# Side-chain requirements of a minibinder against a bacterial S33 peptidase protein

The starting design is an 87-residue minibinder directed at a bacterial protein containing a peptidase S33 tripeptidyl aminopeptidase-like C-terminal domain. All structures and effects described here are computed, without experimental confirmation.

Target sequence: MFAQVGKPRDREAEITWRVEEFWRLLNGPVLPFDAEWFRRFEERLIDHTGRLDFPTTHNLIFPTGLDRATELANVSTPTLVIDTPEDPVNPPPHARHLACLIPTARLVTIPGMGHALSPAIFSPLTEAILTHTTTVDRH

Starting design: GSFSDFYEFFKPLLEYLKEKANDKQKKYVDKLEERAKEVDKELEEKGEEFSPLSWEIVIAEDDDNVKGGFFPPDFDYNGLAEVLLDN

Backbone model:
Amino acid sequence: MFAQVGKPRDREAEITWRVEEFWRLLNGPVLPFDAEWFRRFEERLIDHTGRLDFPTTHNLIFPTGLDRATELANVSTPTLVIDTPEDPVNPPPHARHLACLIPTARLVTIPGMGHALSPAIFSPLTEAILTHTTTVDRH
Amino acid sequence: GSFSDFYEFFKPLLEYLKEKANDKQKKYVDKLEERAKEVDKELEEKGEEFSPLSWEIVIAEDDDNVKGGFFPPDFDYNGLAEVLLDN
């Protein structure tokens, strides 16, 4: 079954590719990239799922349902939108455009952030998120 | 148990949030964590997989509701409208 369905399983090669090709690319060029942290992250995810196949190649191809964009003008809930300046997946001006569609949105830019949840952005991202939840709680 | 790619993907950030949250903020961090686990249940029930490329951080929250984090991709506004308006 394995020989005919997919590539031979090689956990170390898969982790190395995910860290040095996938996450390094998505981290973007500005903030430091902690390869050892991402290796441990991938080891934990693979151990949790029991899977080596990486579902990223299957889920990106066919966006559906763009006809409700104008309904976002009806959002009244306080909404935080995080802007990720070095994000190759959702590059500027995506976040700014989304924040413009939602009247109750606050746009917060995290300098140097790409499309990887790197420990390098945890502090400023946490500040943005915790400030938002405090603002919501002030009702 | 449940295999939760979405929750496990965001878990390091959620743990950092819990560490930094003050007493007033902790209930909202718990709601964000609870929402992440709900997303995994929804994906599992639909037979769908979380993609590490298909997320953004959009958090809409009031007293009784959540939201966080992802879905839709940047050009799928119907998923976002579903999260923010239909619930």
């Amino acid at each position: 079954m394995f020989a005919q369905v997919g590539k031979p399983r090689d956990r170390e090669a898969e982790i190395t590719w995910r860290v040095e090709e996938f996450w390094r690319l998505l981290n973007g060029p500005v903030l430091p990239f902690d390869a050892e942290w991402f290796r441990r992250f991938e080891e934990r995810l693979i151990d949790h799922t029991g899977r080596l196949d990486f579902p990223t190649t299957h889920n990106l191809i066919f966006p559906t349902g763009l006809d409700r964009a104008t309904e976002l003008a009806n959002v009244s809930t306080p909404t935080l939108v995080i802007d990720t300046p070095e994000d190759p997946v959702n590059p500027p001006p995506h976040a700014r455009h989304l924040a413009c569609l939602i009247p109750t949105a606050r746009l917060v830019t995290i300098p140097g952030m790409g499309h990887a949840l790197s420990p390098a952005i945890f502090s400023p991202l946490t500040e943005a998120i915790l400030t938002h939840t405090t603002t919501v709680d002030r009702h | 148990g449940s295999f939760s790619d979405f929750y496990e993907f965001f878990k390091p950030l959620l743990e950092y949030l819990k560490e930094k949250a003050n007493d007033k903020q902790k209930k909202y961090v718990d709601k964000l964590e609870e929402r992440a686990k709900e997303v995994d249940k929804e994906l599992e029930e639909k037979g769908e997989e979380f993609s590490p490329l298909s997320w953004e951080i959009v958090i809409a929250e009031d007293d009784d509701n959540v939201k966080g984090g992802f879905f839709p991709p940047d050009f799928d506004y119907n998923g976002l409208a579903e999260v923010l308006l239909d619930n």

The binder's first helix lays Phe9, Pro12, Leu13, Tyr16 and Leu17 along a largely nonpolar surface that includes target Phe41, Phe122, Leu125 and Leu130. A central loop carrying Pro52, Leu53 and Trp55 meets target Phe22, Trp23 and His115, and leads into a strand that pairs with the target backbone at Pro78, Leu80 and Ile82. The binder's third helix covers target Arg68, Leu72 and Leu98.

## The central loop and the flanking helices

The first edited design has aspartate in place of both Glu56 and Asn78. Glu56, in the central loop, hydrogen-bonds to target His94, and Asn78, in the third helix, to target Gly65, Asp67 and Arg68. The predicted outcome is a complex of essentially unchanged stability. Asp56 adds a hydrogen bond to target Asn90, while Asp78 brings a negative charge near target Asp67, so a gain and a cost may cancel. Neither edit is kept.

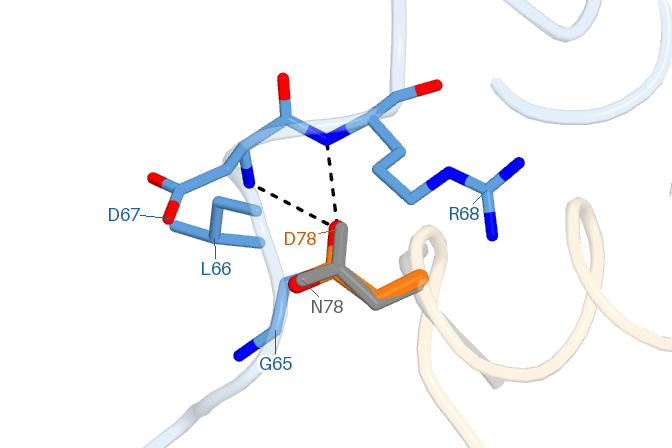
Aspartate in place of Asn78, with the old side chain gray, the new one orange, and target Gly65, Leu66, Asp67 and Arg68 blue. Throughout, dashed lines are the polar contacts of just the one model drawn; some don't hold up in repeat predictions, and the text doesn't count them.

The next design combines aspartate in place of Asn78 with isoleucine in place of Leu13 and tyrosine in place of Trp55. Leu13 rests on target Phe122 and Leu125, and Trp55 on target His115 and Leu117. Against the starting design, predicted binding is judged equivalent, and the edits are dropped. Ile13 and Tyr55 retain those partners, as is plausible for exchanges that preserve aliphatic or aromatic character.

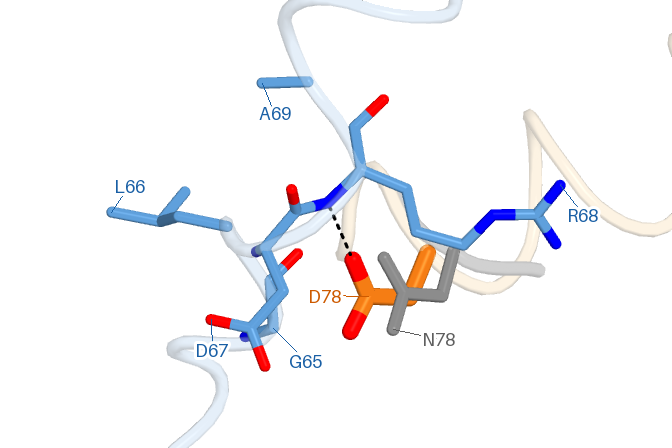
Aspartate in place of Asn78, beside target Gly65 through Ala69.

Isoleucine in place of Leu13 now accompanies two loop edits, leucine in place of Glu48 and aspartate in place of Ser54. Glu48 has no lasting partner, and Ser54 only grazes target Asn59 and His115. Put simply, this binder is expected to stick much as before. Leu48 reaches target Asn59 and Asp54 hydrogen-bonds to target His58, but these contacts apparently add little, and the starting design stands.

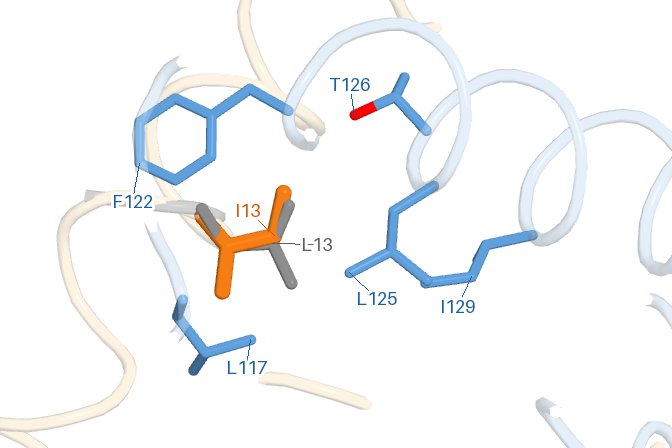
Isoleucine in place of Leu13, among target Leu117, Phe122, Leu125 and Ile129.

## The strand and the approach to the third helix

Another design places glutamine in place of Asp5, leucine in place of Glu48 and isoleucine in place of Glu61. Asp5, in the first helix, brushes target Thr49, while Glu61, in the strand, pairs with target Pro78 and touches target Val136. Here predicted binding is enhanced, and this becomes the best design so far.

Ile61 preserves those contacts and adds packing against target His132 and Thr133, whereas Gln5 and Leu48 touch the target only lightly. A β-branched, nonpolar residue suits a strand lying against a helix, so Ile61 is a plausible contributor, although no variant isolates it.

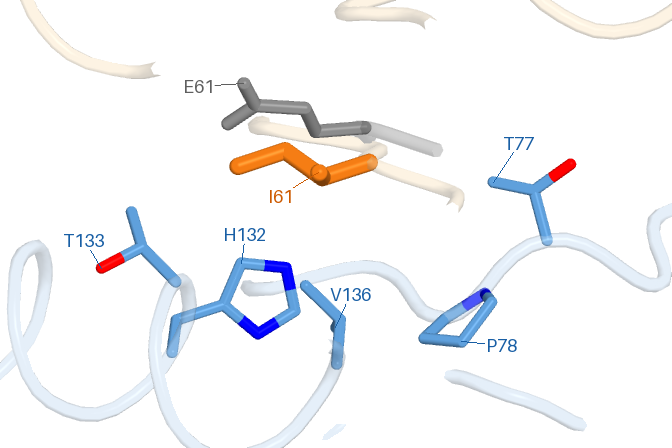
Isoleucine in place of Glu61, with target Pro78, His132, Thr133 and Val136.

On this background come glutamine in place of Asp76, lysine in place of Tyr77 and alanine in place of Leu85. Loop residue Asp76 touches target Gly65; in the third helix, Tyr77 lies among target Leu66, Leu72, Leu98 and Leu101, and Leu85 against target Glu71, Asn74 and Val75. The variant is modelled to bind about as tightly as the best design so far and is not retained. All three positions lose most or all of their contacts, and modest gains elsewhere do not clearly explain the tolerance.

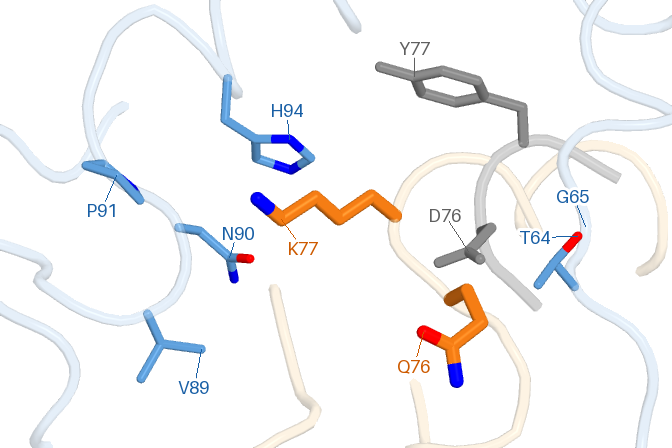
Lysine in place of Tyr77 and glutamine in place of Asp76, with the old binder overlaid on the new pose near target Thr64, Gly65, Asn90 and His94.

The loop before the third helix next receives tyrosine in place of Pro73 and glycine in place of Phe75. Neither original residue has a persistent target contact. According to the prediction, this variant binds better than the best design so far, and both edits are carried forward.

Tyr73 lies against target Asn59, and binder Asp74 gains a hydrogen bond to target Asn90, although binder Ile57 loses its backbone bond to target Ile82. Removing proline and introducing glycine may let the loop settle differently, but that effect cannot be separated from the new aromatic contact.

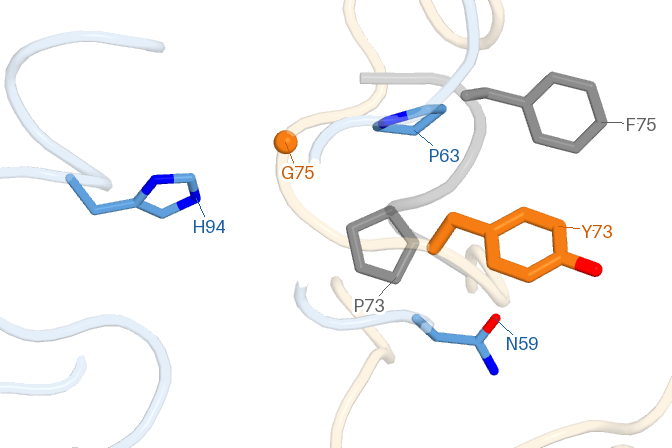
Tyrosine in place of Pro73 and glycine in place of Phe75, with the old binder overlaid on the new pose near target Asn59, Pro63 and His94.

## Around target His115 and Thr126

Tyrosine in place of Trp55 and aspartate in place of Asn78 now appear as a pair. Trp55 hydrogen-bonds to target His115, and Asn78 to the backbone of target Thr64 and Arg68. The computed outcome leaves the complex about as stable as before, so neither is adopted. Tyr55 still covers target His115 and Leu117, suggesting that a smaller ring suffices, while Asp78 again approaches the like charge of target Asp67.

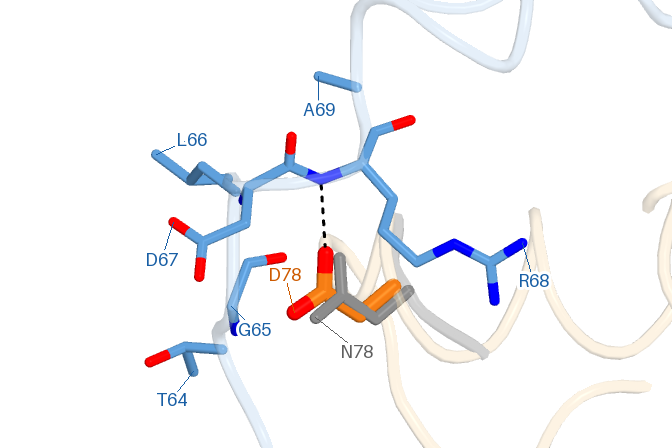
Aspartate in place of Asn78, alongside target Thr64 through Ala69.

The same two edits are then joined by aspartate in place of Ser54, a serine that skims target Asn59 and His115. Compared with the best design so far, predicted binding is judged equivalent, and nothing is carried forward. Asp54 makes only glancing contact with target Thr57 and His115, probably too little to matter.

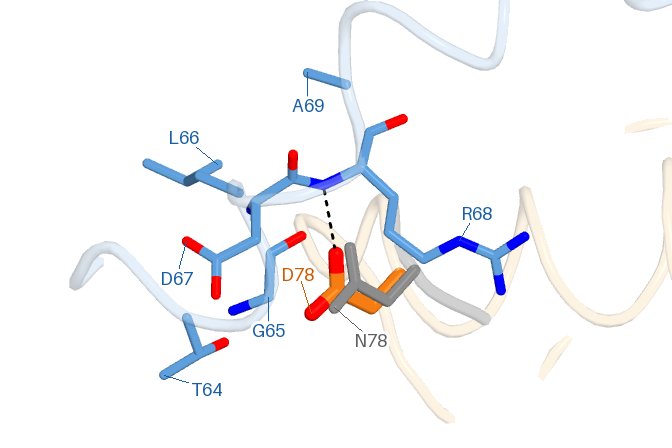
Aspartate in place of Asn78, near target Gly65, Asp67 and Arg68.

In the first helix, a design has valine in place of Leu17 and leucine in place of Lys20. Both original residues touch target Thr126, and Leu17 also meets target Ile129 and Leu130. In short, the binder is predicted to hold on much as before, and the edits are set aside. Both replacements keep the same partners, so this surface seems to accept some variation in shape.

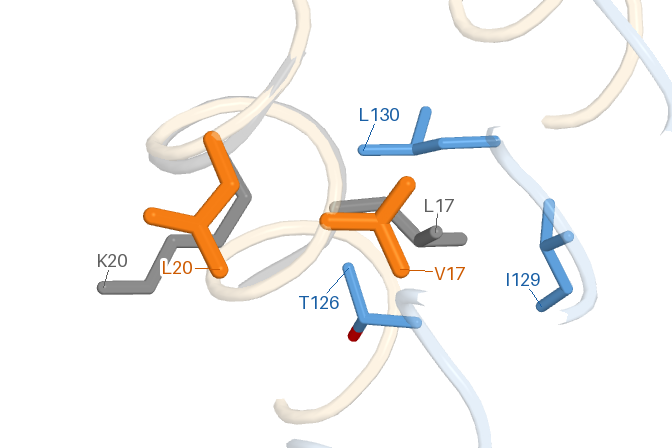
Valine in place of Leu17 and leucine in place of Lys20, facing target Thr126, Ile129 and Leu130.

Here isoleucine in place of Leu13, glutamate in place of Ser54 and tyrosine in place of Trp55 are examined. Leu13 contacts target Phe122 and Leu125, while the loop residues adjoin target His115. Predicted binding is essentially unaffected, and the best design so far stays. Ile13 and Tyr55 preserve the packing, and Glu54 hydrogen-bonds to target Thr57, perhaps merely replacing a bond to water.

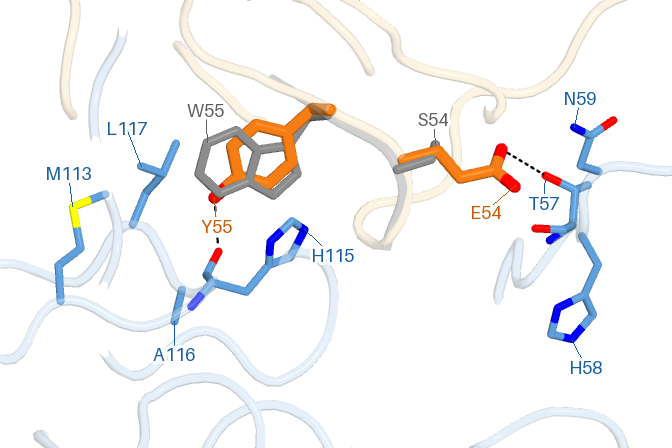
Tyrosine in place of Trp55 and glutamate in place of Ser54, with target Thr57, His115 and Leu117.

## Nonpolar contacts of the strand, loop and helices

The next design has asparagine in place of Ser54, leucine in place of Ile57 and tyrosine in place of Ile61. Ser54 is scarcely engaged, whereas Ile57 sits against target Ile82 and Leu125, and Ile61 against target His132 and Thr133. This variant is predicted to bind less tightly than the best design so far and is discarded.

The edited positions keep their partners and even add some, so their contacts do not explain the decline. Elsewhere, binder Trp55 loses its bond to the backbone of target His115. Removing two β-branched residues may make the strand less favorable, but no single edit can be blamed.

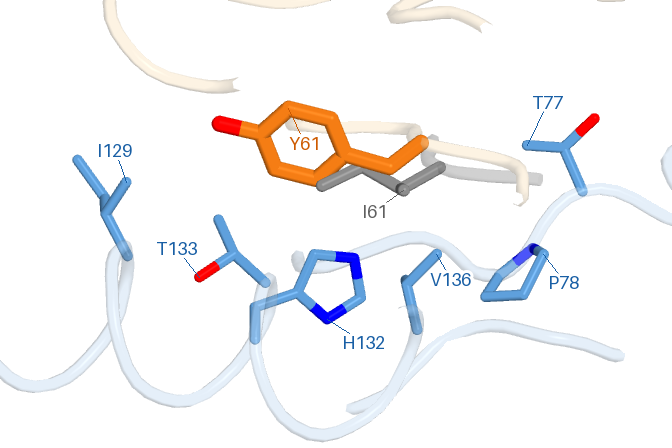
Tyrosine in place of Ile61, beside target Pro78, His132, Thr133 and Val136.

Aspartate in place of Leu17 is paired with alanine in place of Pro52. Leu17 covers target Thr126, Ile129 and Leu130, and Pro52 nestles among target Phe22, Trp23 and Phe54. According to the prediction, the variant binds far worse than the best design so far, and it is dropped.

Of those partners, Asp17 retains only target Thr126 and Ala52 only target Trp23. Lost nonpolar packing, the cost of desolvating a short carboxylate and a less rigid loop could all contribute.

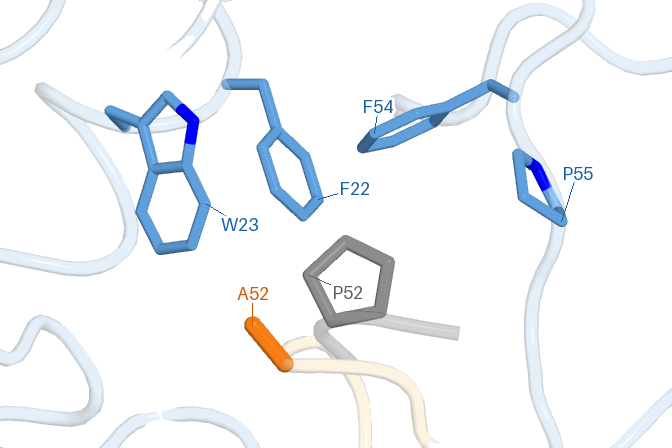
Alanine in place of Pro52, with target Phe22, Trp23, Phe54 and Pro55.

Another design carries arginine in place of Leu17, serine in place of Ala60 and histidine in place of Tyr77. Leu17 occupies the patch just described, Ala60 in the strand touches target Thr77 and Thr79, and binder Tyr77 lies in the target's leucine cluster. The predicted outcome is a strongly destabilized complex, and the edits are rejected.

Arg17 keeps the leucine's partners, Ser60 hydrogen-bonds to both threonines, and His77 loses target Leu66, Leu98 and Leu101. Because lysine at binder position 77 sheds more contacts in an earlier design without evident penalty, that loss alone is a doubtful explanation. Partial burial of the new charged or polar groups may matter.

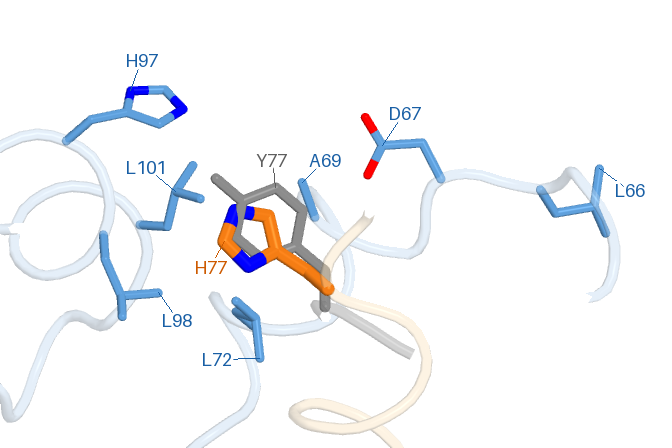
Histidine in place of Tyr77, among target Leu66, Ala69, Leu72, Leu98 and Leu101.

## The first helix and the salt bridges

Isoleucine in place of Glu8 comes with glutamate in place of Leu17. Glu8 forms a salt bridge with target Arg44 and touches target His48, while Leu17 spans target Thr126, Ile129 and Leu130. Against the best design so far, computed binding is judged equivalent, and neither edit is kept. Ile8 retains only target His48, and Glu17 releases target Leu130. Charge at binder position 17 is thus not always costly; glutamate may be long enough to pack while holding its carboxylate toward water.

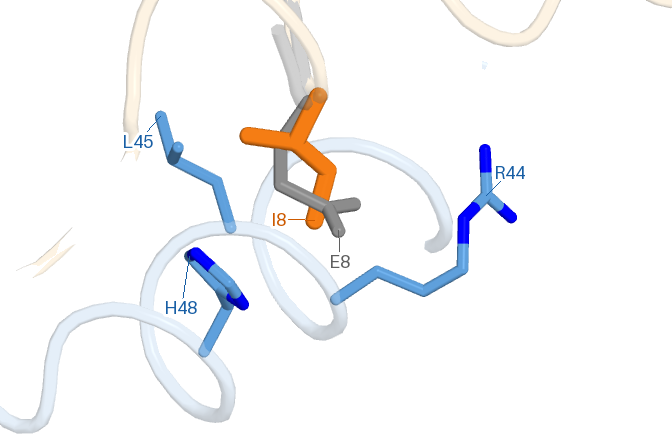
Isoleucine in place of Glu8, near target Arg44, Leu45 and His48.

Methionine in place of Glu8 and tyrosine in place of Trp55 alter partners of target Arg44 and His115, respectively. Put simply, the binder is expected to stick as before, and the pair is not adopted. Met8 rests on target His48 and Tyr55 maintains the aromatic packing, again suggesting that the salt bridge is dispensable.

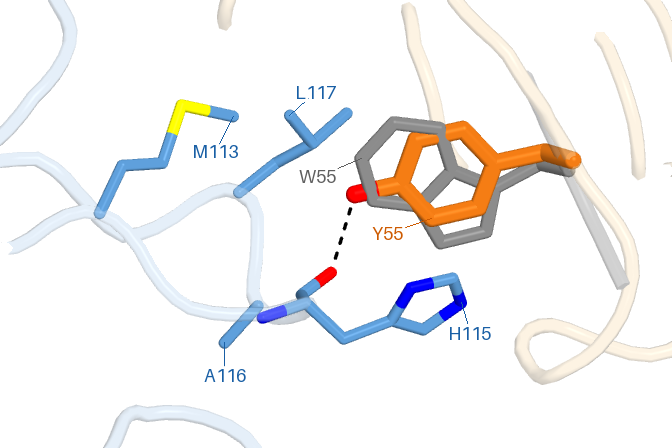
Tyrosine in place of Trp55, with target Met113, His115, Ala116 and Leu117.

Here lysine in place of Glu8 and leucine in place of loop residue Glu49 are examined. The glutamates form salt bridges with target Arg44 and Arg51, respectively, although Glu49 also lies near target Asp53. Modelled binding is largely unaffected, and the edits are left behind. Both bridges disappear, while Lys8 touches target His48 and Leu49 meets target Pro55. New packing and relief of repulsion may compensate.

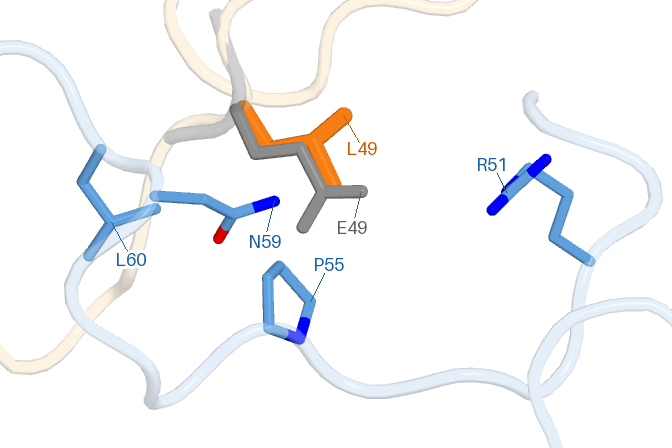
Leucine in place of Glu49, near target Arg51, Pro55, Asn59 and Leu60.

A further design has methionine in place of Leu17, which touches target Thr126, Ile129 and Leu130, and tyrosine in place of Trp55, which covers target His115 and Leu117. It is predicted to bind about as tightly as the best design so far and does not replace it. Met17 gives up only target Leu130 and Tyr55 keeps both neighbors, which probably preserves enough packing.

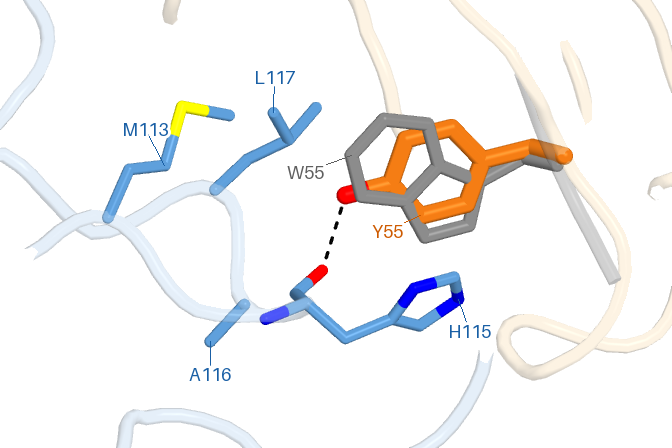
Tyrosine in place of Trp55, beside target His115 and Leu117.

## What the target asks of a binder

The best design overall, predicted to bind better than the start, has glutamine in place of Asp5, leucine in place of Glu48, isoleucine in place of Glu61, tyrosine in place of Pro73 and glycine in place of Phe75.

Final sequence: GSFSQFYEFFKPLLEYLKEKANDKQKKYVDKLEERAKEVDKELEEKGLEFSPLSWEIVIAIDDDNVKGGFFPYDGDYNGLAEVLLDN

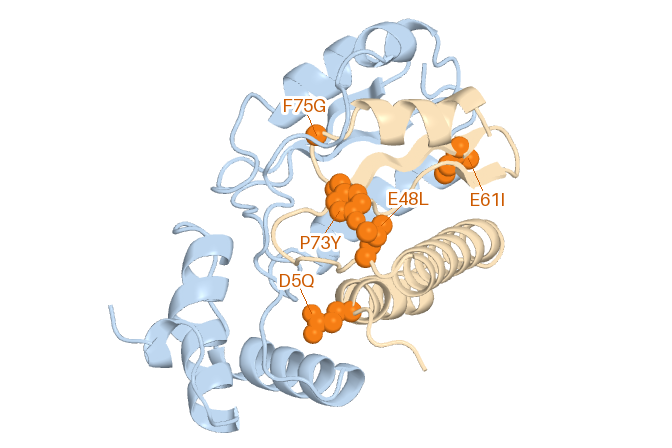
The whole final complex, with the target pale blue, the binder pale orange and side chains that differ from the start as orange spheres.

The predictions favor a mainly nonpolar interface, carried by binder Phe9, Pro12, Leu13, Tyr16 and Leu17 in the first helix, Pro52, Leu53 and Trp55 in the central loop, and isoleucines at strand positions 57, 59 and 61. Several of these are never varied, so their importance is inferred from contacts. The gains belong to groups of edits: Ile61 with Gln5 and Leu48, and aromatic Tyr73 with flexible Gly75.

In the combinations tried, binder position 13 accepts leucine or isoleucine, position 55 tryptophan or tyrosine, and position 17 leucine, valine, methionine or even glutamate. Salt bridges from positions 8 and 49 appear optional, and new acidic residues at 54 or 78 bring no predicted benefit. The predictions disfavor the combinations that replace strand isoleucines 57 and 61 together, join Asp17 to the loss of Pro52, or join Arg17 to Ser60 and His77. They favor keeping the strand β-branched and the loop proline seated among the target's aromatic rings.